# Editing a minibinder against a bAvd-like domain-containing protein

The target was a bAvd-like domain-containing protein from candidate-phyla bacteria, or possibly one domain of it: MAQYNLLPIFQRAYQLALETHRAVHQFPREHKYALGAKLKEIVAQLLDLIVEANSRTRKSEVLEETRVVLERFRIHLRLASDLKILGLKRFEAFNRSVEEISKQLAGWLEWSKKAEHAPADV

The starting design was a 68-residue minibinder: ETLYETFRRSAELMIEEFRKRGNTEGERQIRKYLREVEEIDDDDDDDNDDLVVRASMRLMDLMDEFGL

Folding the sequences together gives this model.
């Protein structure tokens, strides 16, 4: 079983989680425990799904769910930016991180589908 | 942190784990592959993200092949 902490996607997603917690720490109190808590919950789900995908032989369903969770994170980031809770520079940095993770998810999903459709050994 | 920097950090973690286990061939294969990817990345092509993603998948394949 591969160690999930060695995976490039896990390394990047963990950094996103750290950055999310740091940003939410600076949220105004009225948003910290609502929208901020939601952002932290979603990024925790992202990490959990990456770990689950690593542990499964058939990964594609978990990876598709992971892509949906990443899109939910993007939506709530945009909300934070539109409400002026998250500054423009920080919003752009988060979007770059999300896009990088999205590219790795797409590659991992494609790689998984090839393995699942490979000819069976007789 | 860029896709390339993430890839490189993961490769370095794998090298150290192979070294701890005494797997010289695994370590050598990761180092060789890292060098090959660094040569490609010097082309200053913004589409290199696709190449780095493929390189990351190849790293994961090498992990499995050499017993990480």
């Amino acid at each position: 079983m591969a160690q999930y902490n060695l995976l490039p996607i896990f390394q990047r997603a963990y950094q996103l989680a750290l950055e999310t917690h740091r940003a939410v720490h600076q949220f105004p109190r009225e948003h910290k425990y609502a929208l901020g808590a939601k952002l932290k919950e979603i990024v925790a789900q992202l990490l959990d799904l990456i770990v689950e995908a690593n542990s499964r032989t058939r990964k594609s369903e978990v990876l598709e769910e992971t892509r949906v969770v990443l899109e939910r994170f993007r939506i709530h980031l945009r909300l934070a930016s539109d409400l002026k809770i998250l500054g423009l520079k920080r919003f752009e940095a988060f979007n770059r991180s999300v896009e990088e993770i999205s590219k790795q998810l797409a590659g991992w999903l494609e790689w998984s589908k090839k393995a699942e459709h490979a000819p069976a050994d007789v | 942190e860029t896709l390339y920097e993430t890839f490189r950090r993961s490769a370095e973690l794998m090298i150290e784990e192979f070294r701890k286990r005494g797997n010289t061939e695994g370590e050598r294969q990761i180092r060789k592959y890292l060098r090959e990817v660094e040569e490609i990345d010097d082309d200053d092509d913004d589409d290199n993200d696709d190449l780095v993603v493929r390189a990351s998948m190849r790293l994961m394949d090498l992990m499995d092949e050499f017993g990480l």

The binder's first and third helices met a mostly helical site. Helix 1 lay against target L6 and P8 and reached target E100 and Q104, while helix 3 covered target L6 to P8, K103, Q104, G107, W108 and W111.

All structures and effects on binding described here were computed, not measured. Each variant was made from the working design, the best so far, and compared with it. Edits always refer to binder residues.

## T6I

T6I was expected to reduce affinity and was set aside. In helix 1, binder T6 had rested against target P8. Isoleucine keeps threonine's branched shape but replaces its hydroxyl with a larger, nonpolar group. The variant could not be placed reliably on the target, so no new contacts were available to explain the loss.

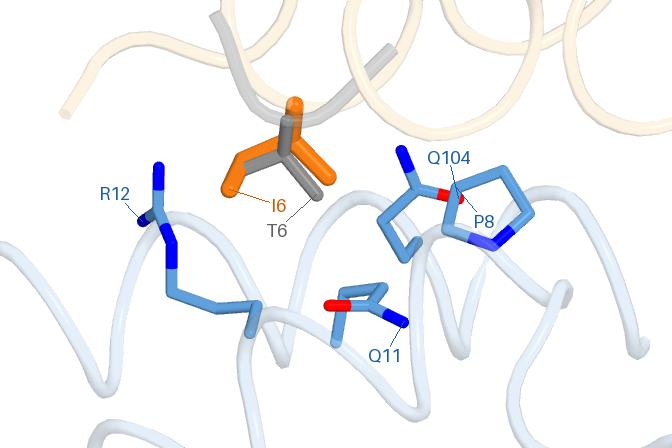
T6I near target P8, Q11, R12 and Q104, with the old side chain gray, the new one orange and target residues blue. Each close-up shows one of several predicted models, with close polar atoms joined by dashes; the text goes by what most predictions agree on, which may be fewer bonds.

## D64Y

Predicted affinity was essentially unchanged by D64Y. Binder D64, in helix 3, had only grazed target A2, whereas the tyrosine lay against target W111. Pairing aromatic rings can be favorable, but this contact brought no evident net gain, and D64 stayed.

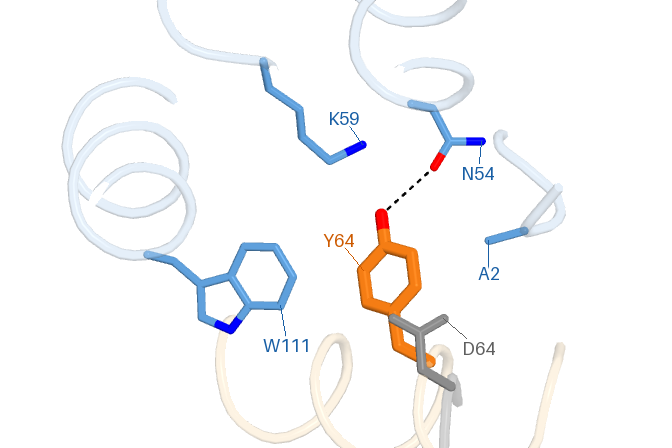
D64Y with target A2, N54, K59 and W111.

## L13Q and M14T

Together, L13Q and M14T in helix 1 were expected to enhance affinity. Binder L13 had scarcely reached target L6 and Q11, while the new glutamine hydrogen-bonded to that Q11. Binder T14 gave up most of the methionine's contact with target L6. The polar partnership may have outweighed the lost packing, though neither edit was tested alone. Both entered the working design.

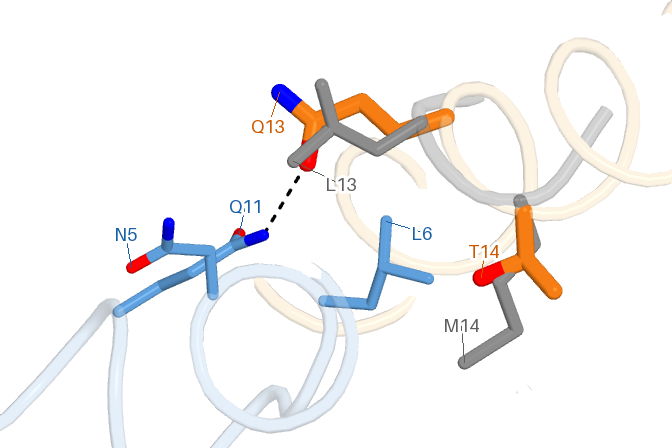
L13Q and M14T beside target N5, L6 and Q11.

## L3V

L3V lowered the expected affinity. From helix 1, binder L3 had spanned target E100, K103 and Q104, but valine reached only E100. Binder D49 also stopped packing against target K103. The shorter side chain probably could not cover this stretch of helix, and leucine was retained.

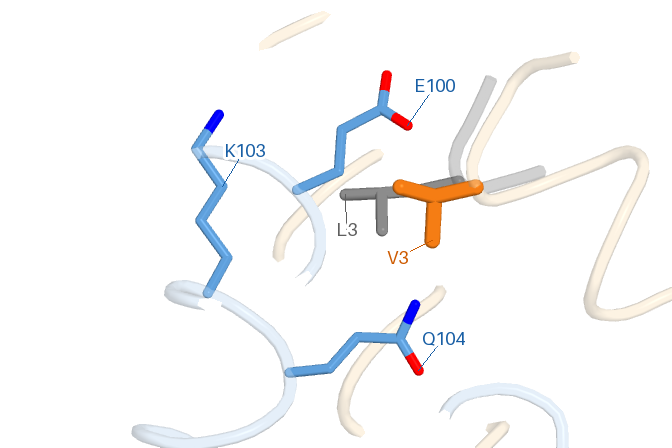
L3V facing target E100, K103 and Q104.

## S10F and L59M

A large reduction in affinity was predicted for S10F with L59M, and the pair was dropped. Binder S10, in helix 1, had hydrogen-bonded to the backbone of target L6 and nestled against target P8, which binder L59 brushed from helix 3. No dependable complex emerged. Phenylalanine lacks the hydroxyl and may have been too bulky, but its effect was not isolated.

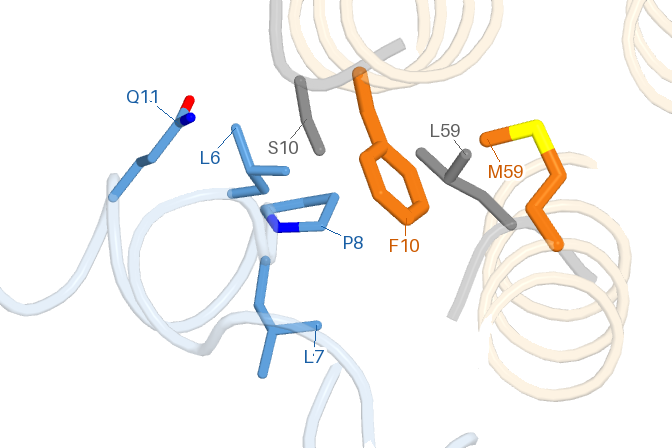
S10F and L59M around target L6, L7, P8 and Q11.

## V53W, M60A and M63T

The helix 3 edits V53W, M60A and M63T were expected to reduce affinity sharply. Binder V53 had contacted target K103, binder M60 had covered target L7, P8 and W108, and binder M63 had met target L6. The variant's position was uncertain. Added bulk at 53 or lost nonpolar surface at the methionines could have been responsible, and none of the edits was kept.

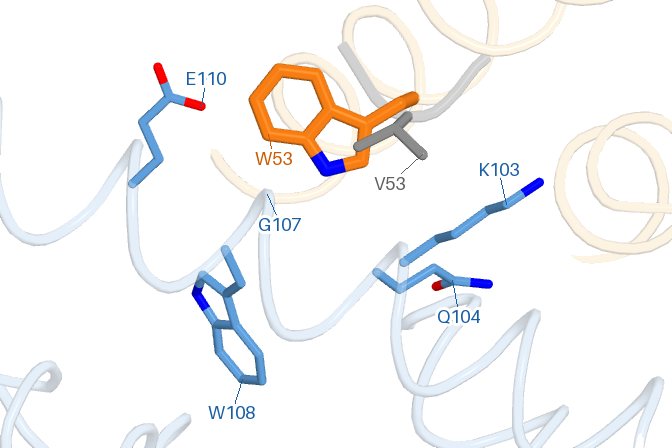
V53W among target K103, Q104, G107 and W108.

## S10K and M57H

With S10K and M57H, predicted affinity fell steeply, so neither was adopted. Lysine removed the hydroxyl that bonded to the backbone of target L6. In helix 3, a rigid, polar histidine replaced a flexible methionine lying across target G107, W108 and W111. Without a trustworthy model of the complex, either edit remained a plausible cause.

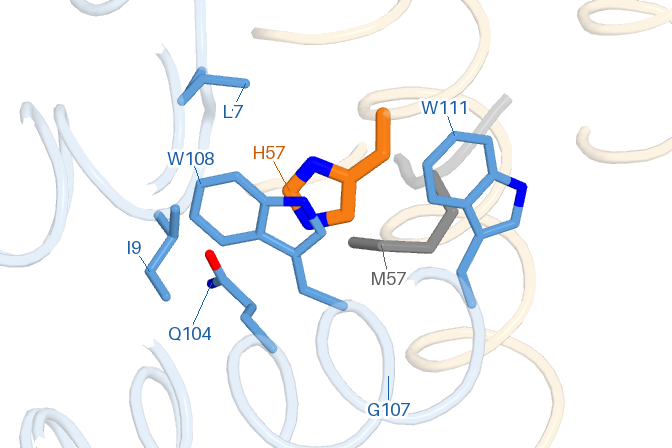
M57H near target Q104, G107, W108 and W111.

## D49T, M57Q and D61I

Combining D49T, M57Q and D61I in helix 3 was expected to enhance affinity. Binder position 49 lost its salt bridge to target K103 and only skimmed target E100. Binder Q57 kept contact with target G107, left the tryptophans and hydrogen-bonded to the backbone of target K103. Binder I61 sat against target W111 as the aspartate had, plausibly suiting the ring better because it is nonpolar.

Contacts also shifted elsewhere: binder E1 met target Q15, binder T6 moved from target P8 to Q11 and R12, and binder L3 left target Q104. All three edits joined the working design, their separate contributions unknown.

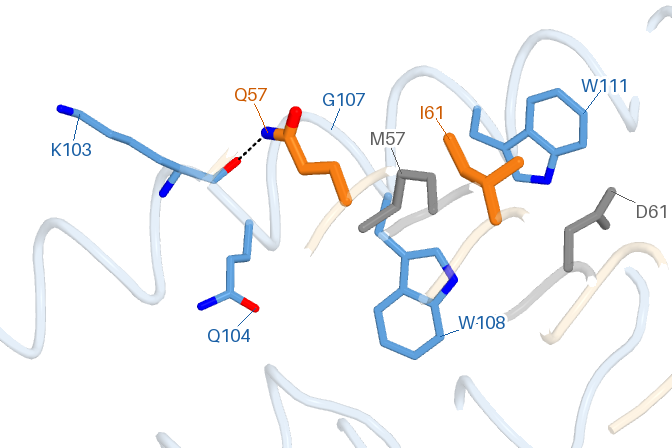
M57Q and D61I alongside target K103, G107, W108 and W111.

## R9K and I61D

R9K with I61D was expected to reduce affinity greatly and was rejected. In helix 1, lysine lost the arginine's hydrogen bond to target Q11. Binder D61 still touched target W111 and even hydrogen-bonded to it. Meanwhile, binder Q57 switched its backbone partner from target K103 to W108, and binder E65 left target W111. Losing the Q11 bond or returning charge to the ring may have cost more than the new bonds supplied.

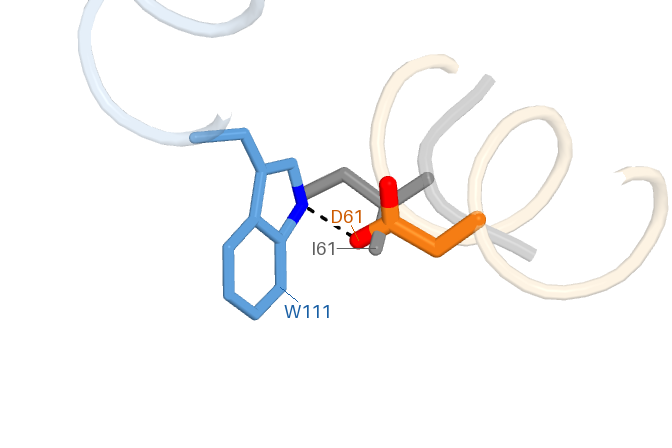
I61D next to target W111.

## E17D

E17D alone brought a large drop in expected affinity. Binder E17, in helix 1, had hydrogen-bonded to target Q3 and lain against both Q3 and target L6. Aspartate kept only the L6 contact. Because it carries the same charge but is one carbon shorter, reach seems to have been what mattered. The working design kept E17.

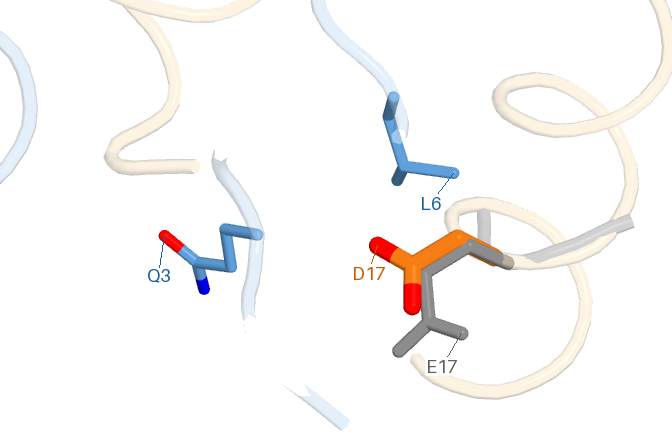
E17D with target Q3 and L6.

## S10F, D50Q and M60V

Affinity was predicted to be much lower with S10F, D50Q and M60V, which were discarded. Binder D50, in helix 3, had been marginally in contact with target K103, whereas binder M60 had fitted among target L7, P8, I9, Q104 and W108. The variant had no reliable placement. Valine may have underfilled that space, while phenylalanine again removed the serine's means of bonding to the target backbone.

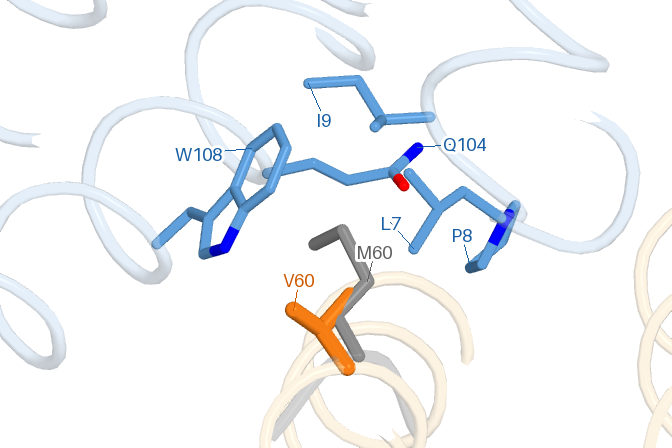
M60V near target L7, P8, I9, Q104 and W108, with the variant overlaid on the earlier design's pose.

## E17L and G67L

E17L and G67L were expected to reduce affinity and were not carried forward. Binder L17 lost the bond to target Q3 and hardly met target L6, although binder Q13 now leaned on that leucine. In the binder's terminal loop, L67 contacted target A2 and formed backbone hydrogen bonds with target M1 and A2. These gains apparently did not offset the loss at Q3, consistent with E17D.

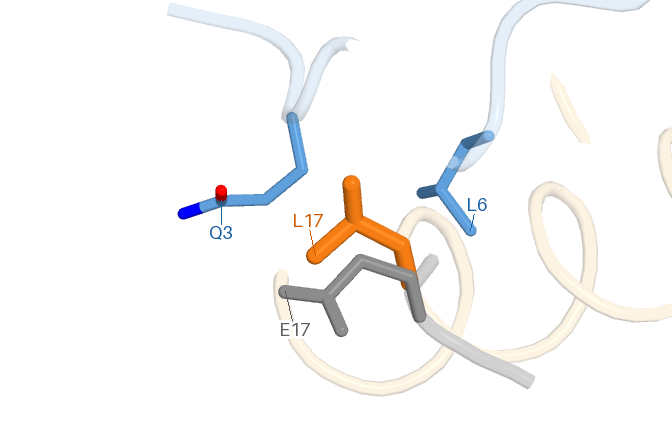
E17L beside target Q3 and L6.

## T6S, S10T and M63V

The combination of T6S, S10T and M63V strongly reduced predicted affinity. Binder S6 kept target R12 but lost target Q11 and the hydrogen bond to target Q15. Binder T10 touched target L6, P8 and Q11 without the serine's backbone bond, and binder V63 reached target L6 but no longer L7. The hydrogen bonds from binder Q13 and Q13's helix neighbor E17 also vanished. Chemically modest edits seemed jointly to have unsettled helix 1's polar network, and none was retained.

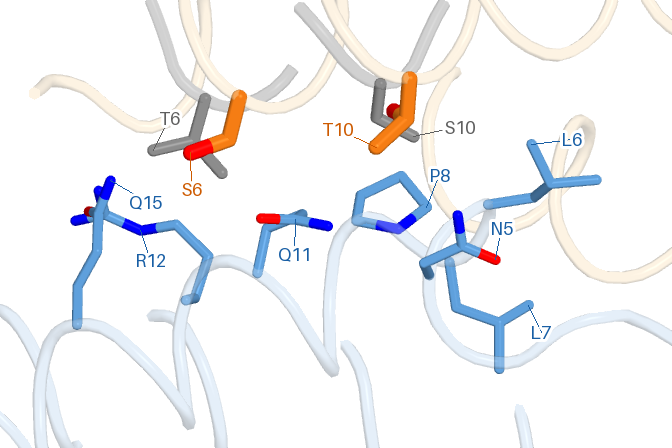
S10T and T6S along target L6, P8, Q11, R12 and Q15.

## V53W

On its own, V53W was expected to reduce affinity substantially. Tryptophan contacted target K103 just as valine had, but binder Q57 lost its bond to that residue's backbone. Binder S56 also parted from target Q104, and binder T6 from target R12. The large ring may have nudged the binder out of position, so valine stayed.

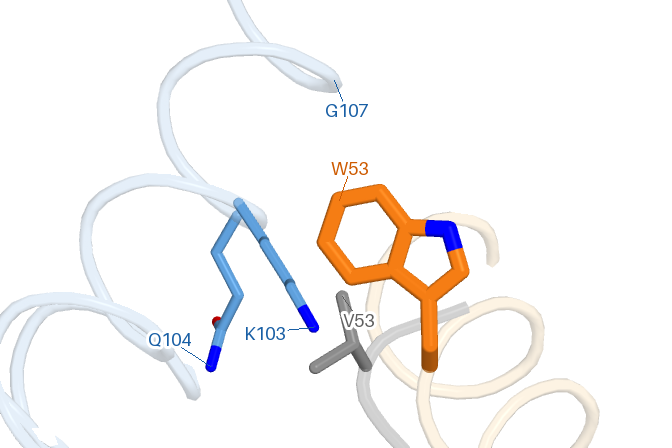
V53W opposite target K103, Q104 and G107.

## S56R and D64R

For S56R with D64R, the expected reduction in affinity was large, and the working design stood. In helix 3, binder S56 had been tucked against target P8 and Q104, while binder D64 lightly touched target K59 and W111. No convincing arrangement was found for the variant. Crowding at position 56 and repulsion from target K59 were both possible explanations.

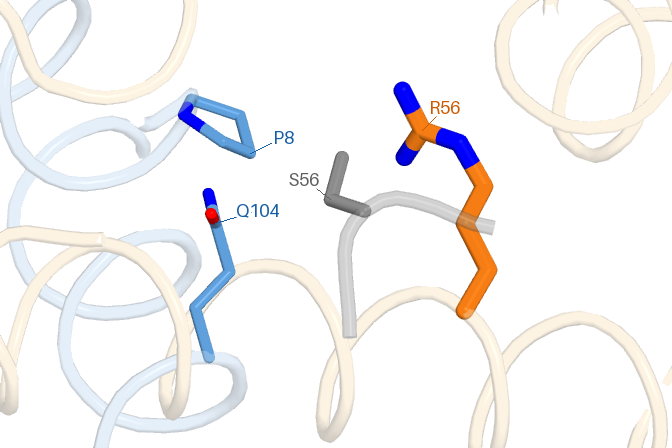
S56R with target P8 and Q104, the variant superimposed on the earlier design's pose.

## E1H, V53A and E65R

Much weaker affinity was predicted for E1H, V53A and E65R, so they were left behind. At the binder's N-terminus, E1 had hydrogen-bonded to target R12 and Q15, and in helix 3, binder E65 had rested on target W111. Neither replacement held a lasting contact, and binder A53 only just reached target K103. Binder R9 and E17 lost their hydrogen bonds too, suggesting a wider disturbance that could not be assigned to one edit.

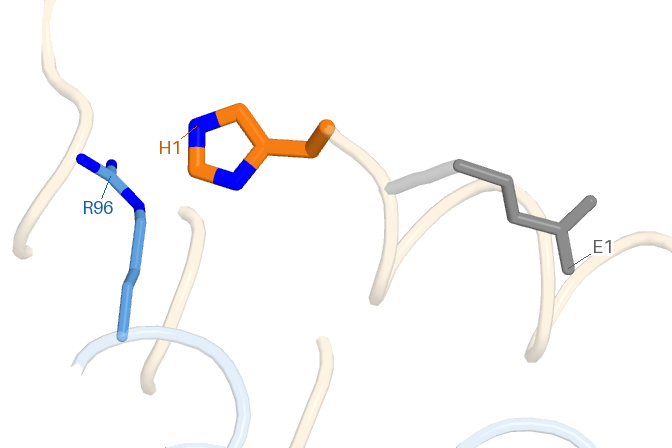
E1H near target R96, with the old binder overlaid on the new pose.

## Q57L

Q57L was expected to enhance affinity and entered the working design. Leucine surrendered the hydrogen bond to the backbone of target K103, kept target G107 and added target W108. Binder V53 gained contact with target Q104 as binder M60 lost it, and binder E65 left target W111.

Glycine leaves room on a helix surface, and a nonpolar side chain probably suited this space beside a tryptophan. The earlier predicted gain with M57Q may therefore have come from its companion edits, though leucine and methionine were never compared directly.

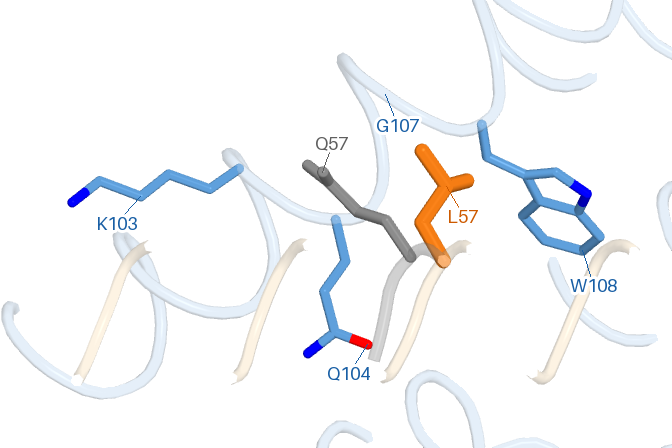
Q57L against target K103, Q104, G107 and W108.

## The resulting design

The best design overall carried L13Q, M14T, D49T, M57L and D61I. Its interface was modelled with confidence, and its expected affinity was far above that of the starting design.

Its sequence was: ETLYETFRRSAEQTIEEFRKRGNTEGERQIRKYLREVEEIDDDDDDDNTDLVVRASLRLMILMDEFGL

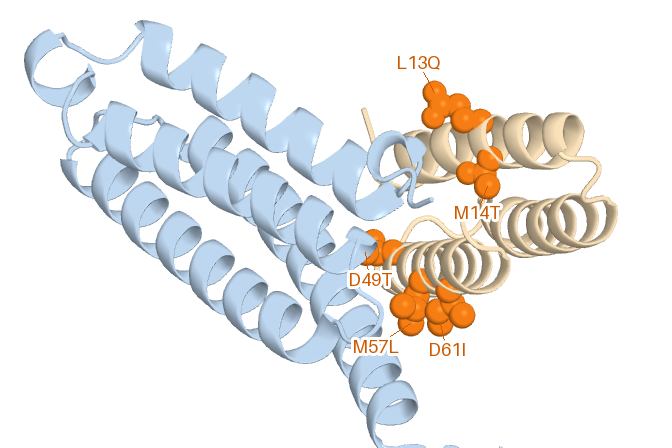
The whole final complex, with the target pale blue, the binder pale orange and side chains that differ from the start as orange spheres.

## What this target wants from a binder

Along helix 1, the predictions favored polar side chains of the right reach: binder T6 for target Q15, binder R9 and Q13 for target Q11, and binder E17 for target Q3. Binder E1 extended this network, and leucine was preferred to valine at position 3. Every variant that replaced binder S10, the partner of the target L6 backbone, fared much worse, although each carried other edits.

Along helix 3, they favored fitted nonpolar side chains: binder V53 at target K103, binder L57 over target G107 and W108, and binder I61 on target W111. Binder M60 and M63 covered the patch around target L7, with a small serine at binder position 56. Of these positions, only 53 and 57 were tested singly.

The predictions argued against bulk at binder position 53, and less certainly at 10 and 56, and against shortening L3, E17 or, tentatively, M60 and M63. They also suggested judging each new contact by what it displaces, since an added hydrogen bond or aromatic contact did not reliably improve a design.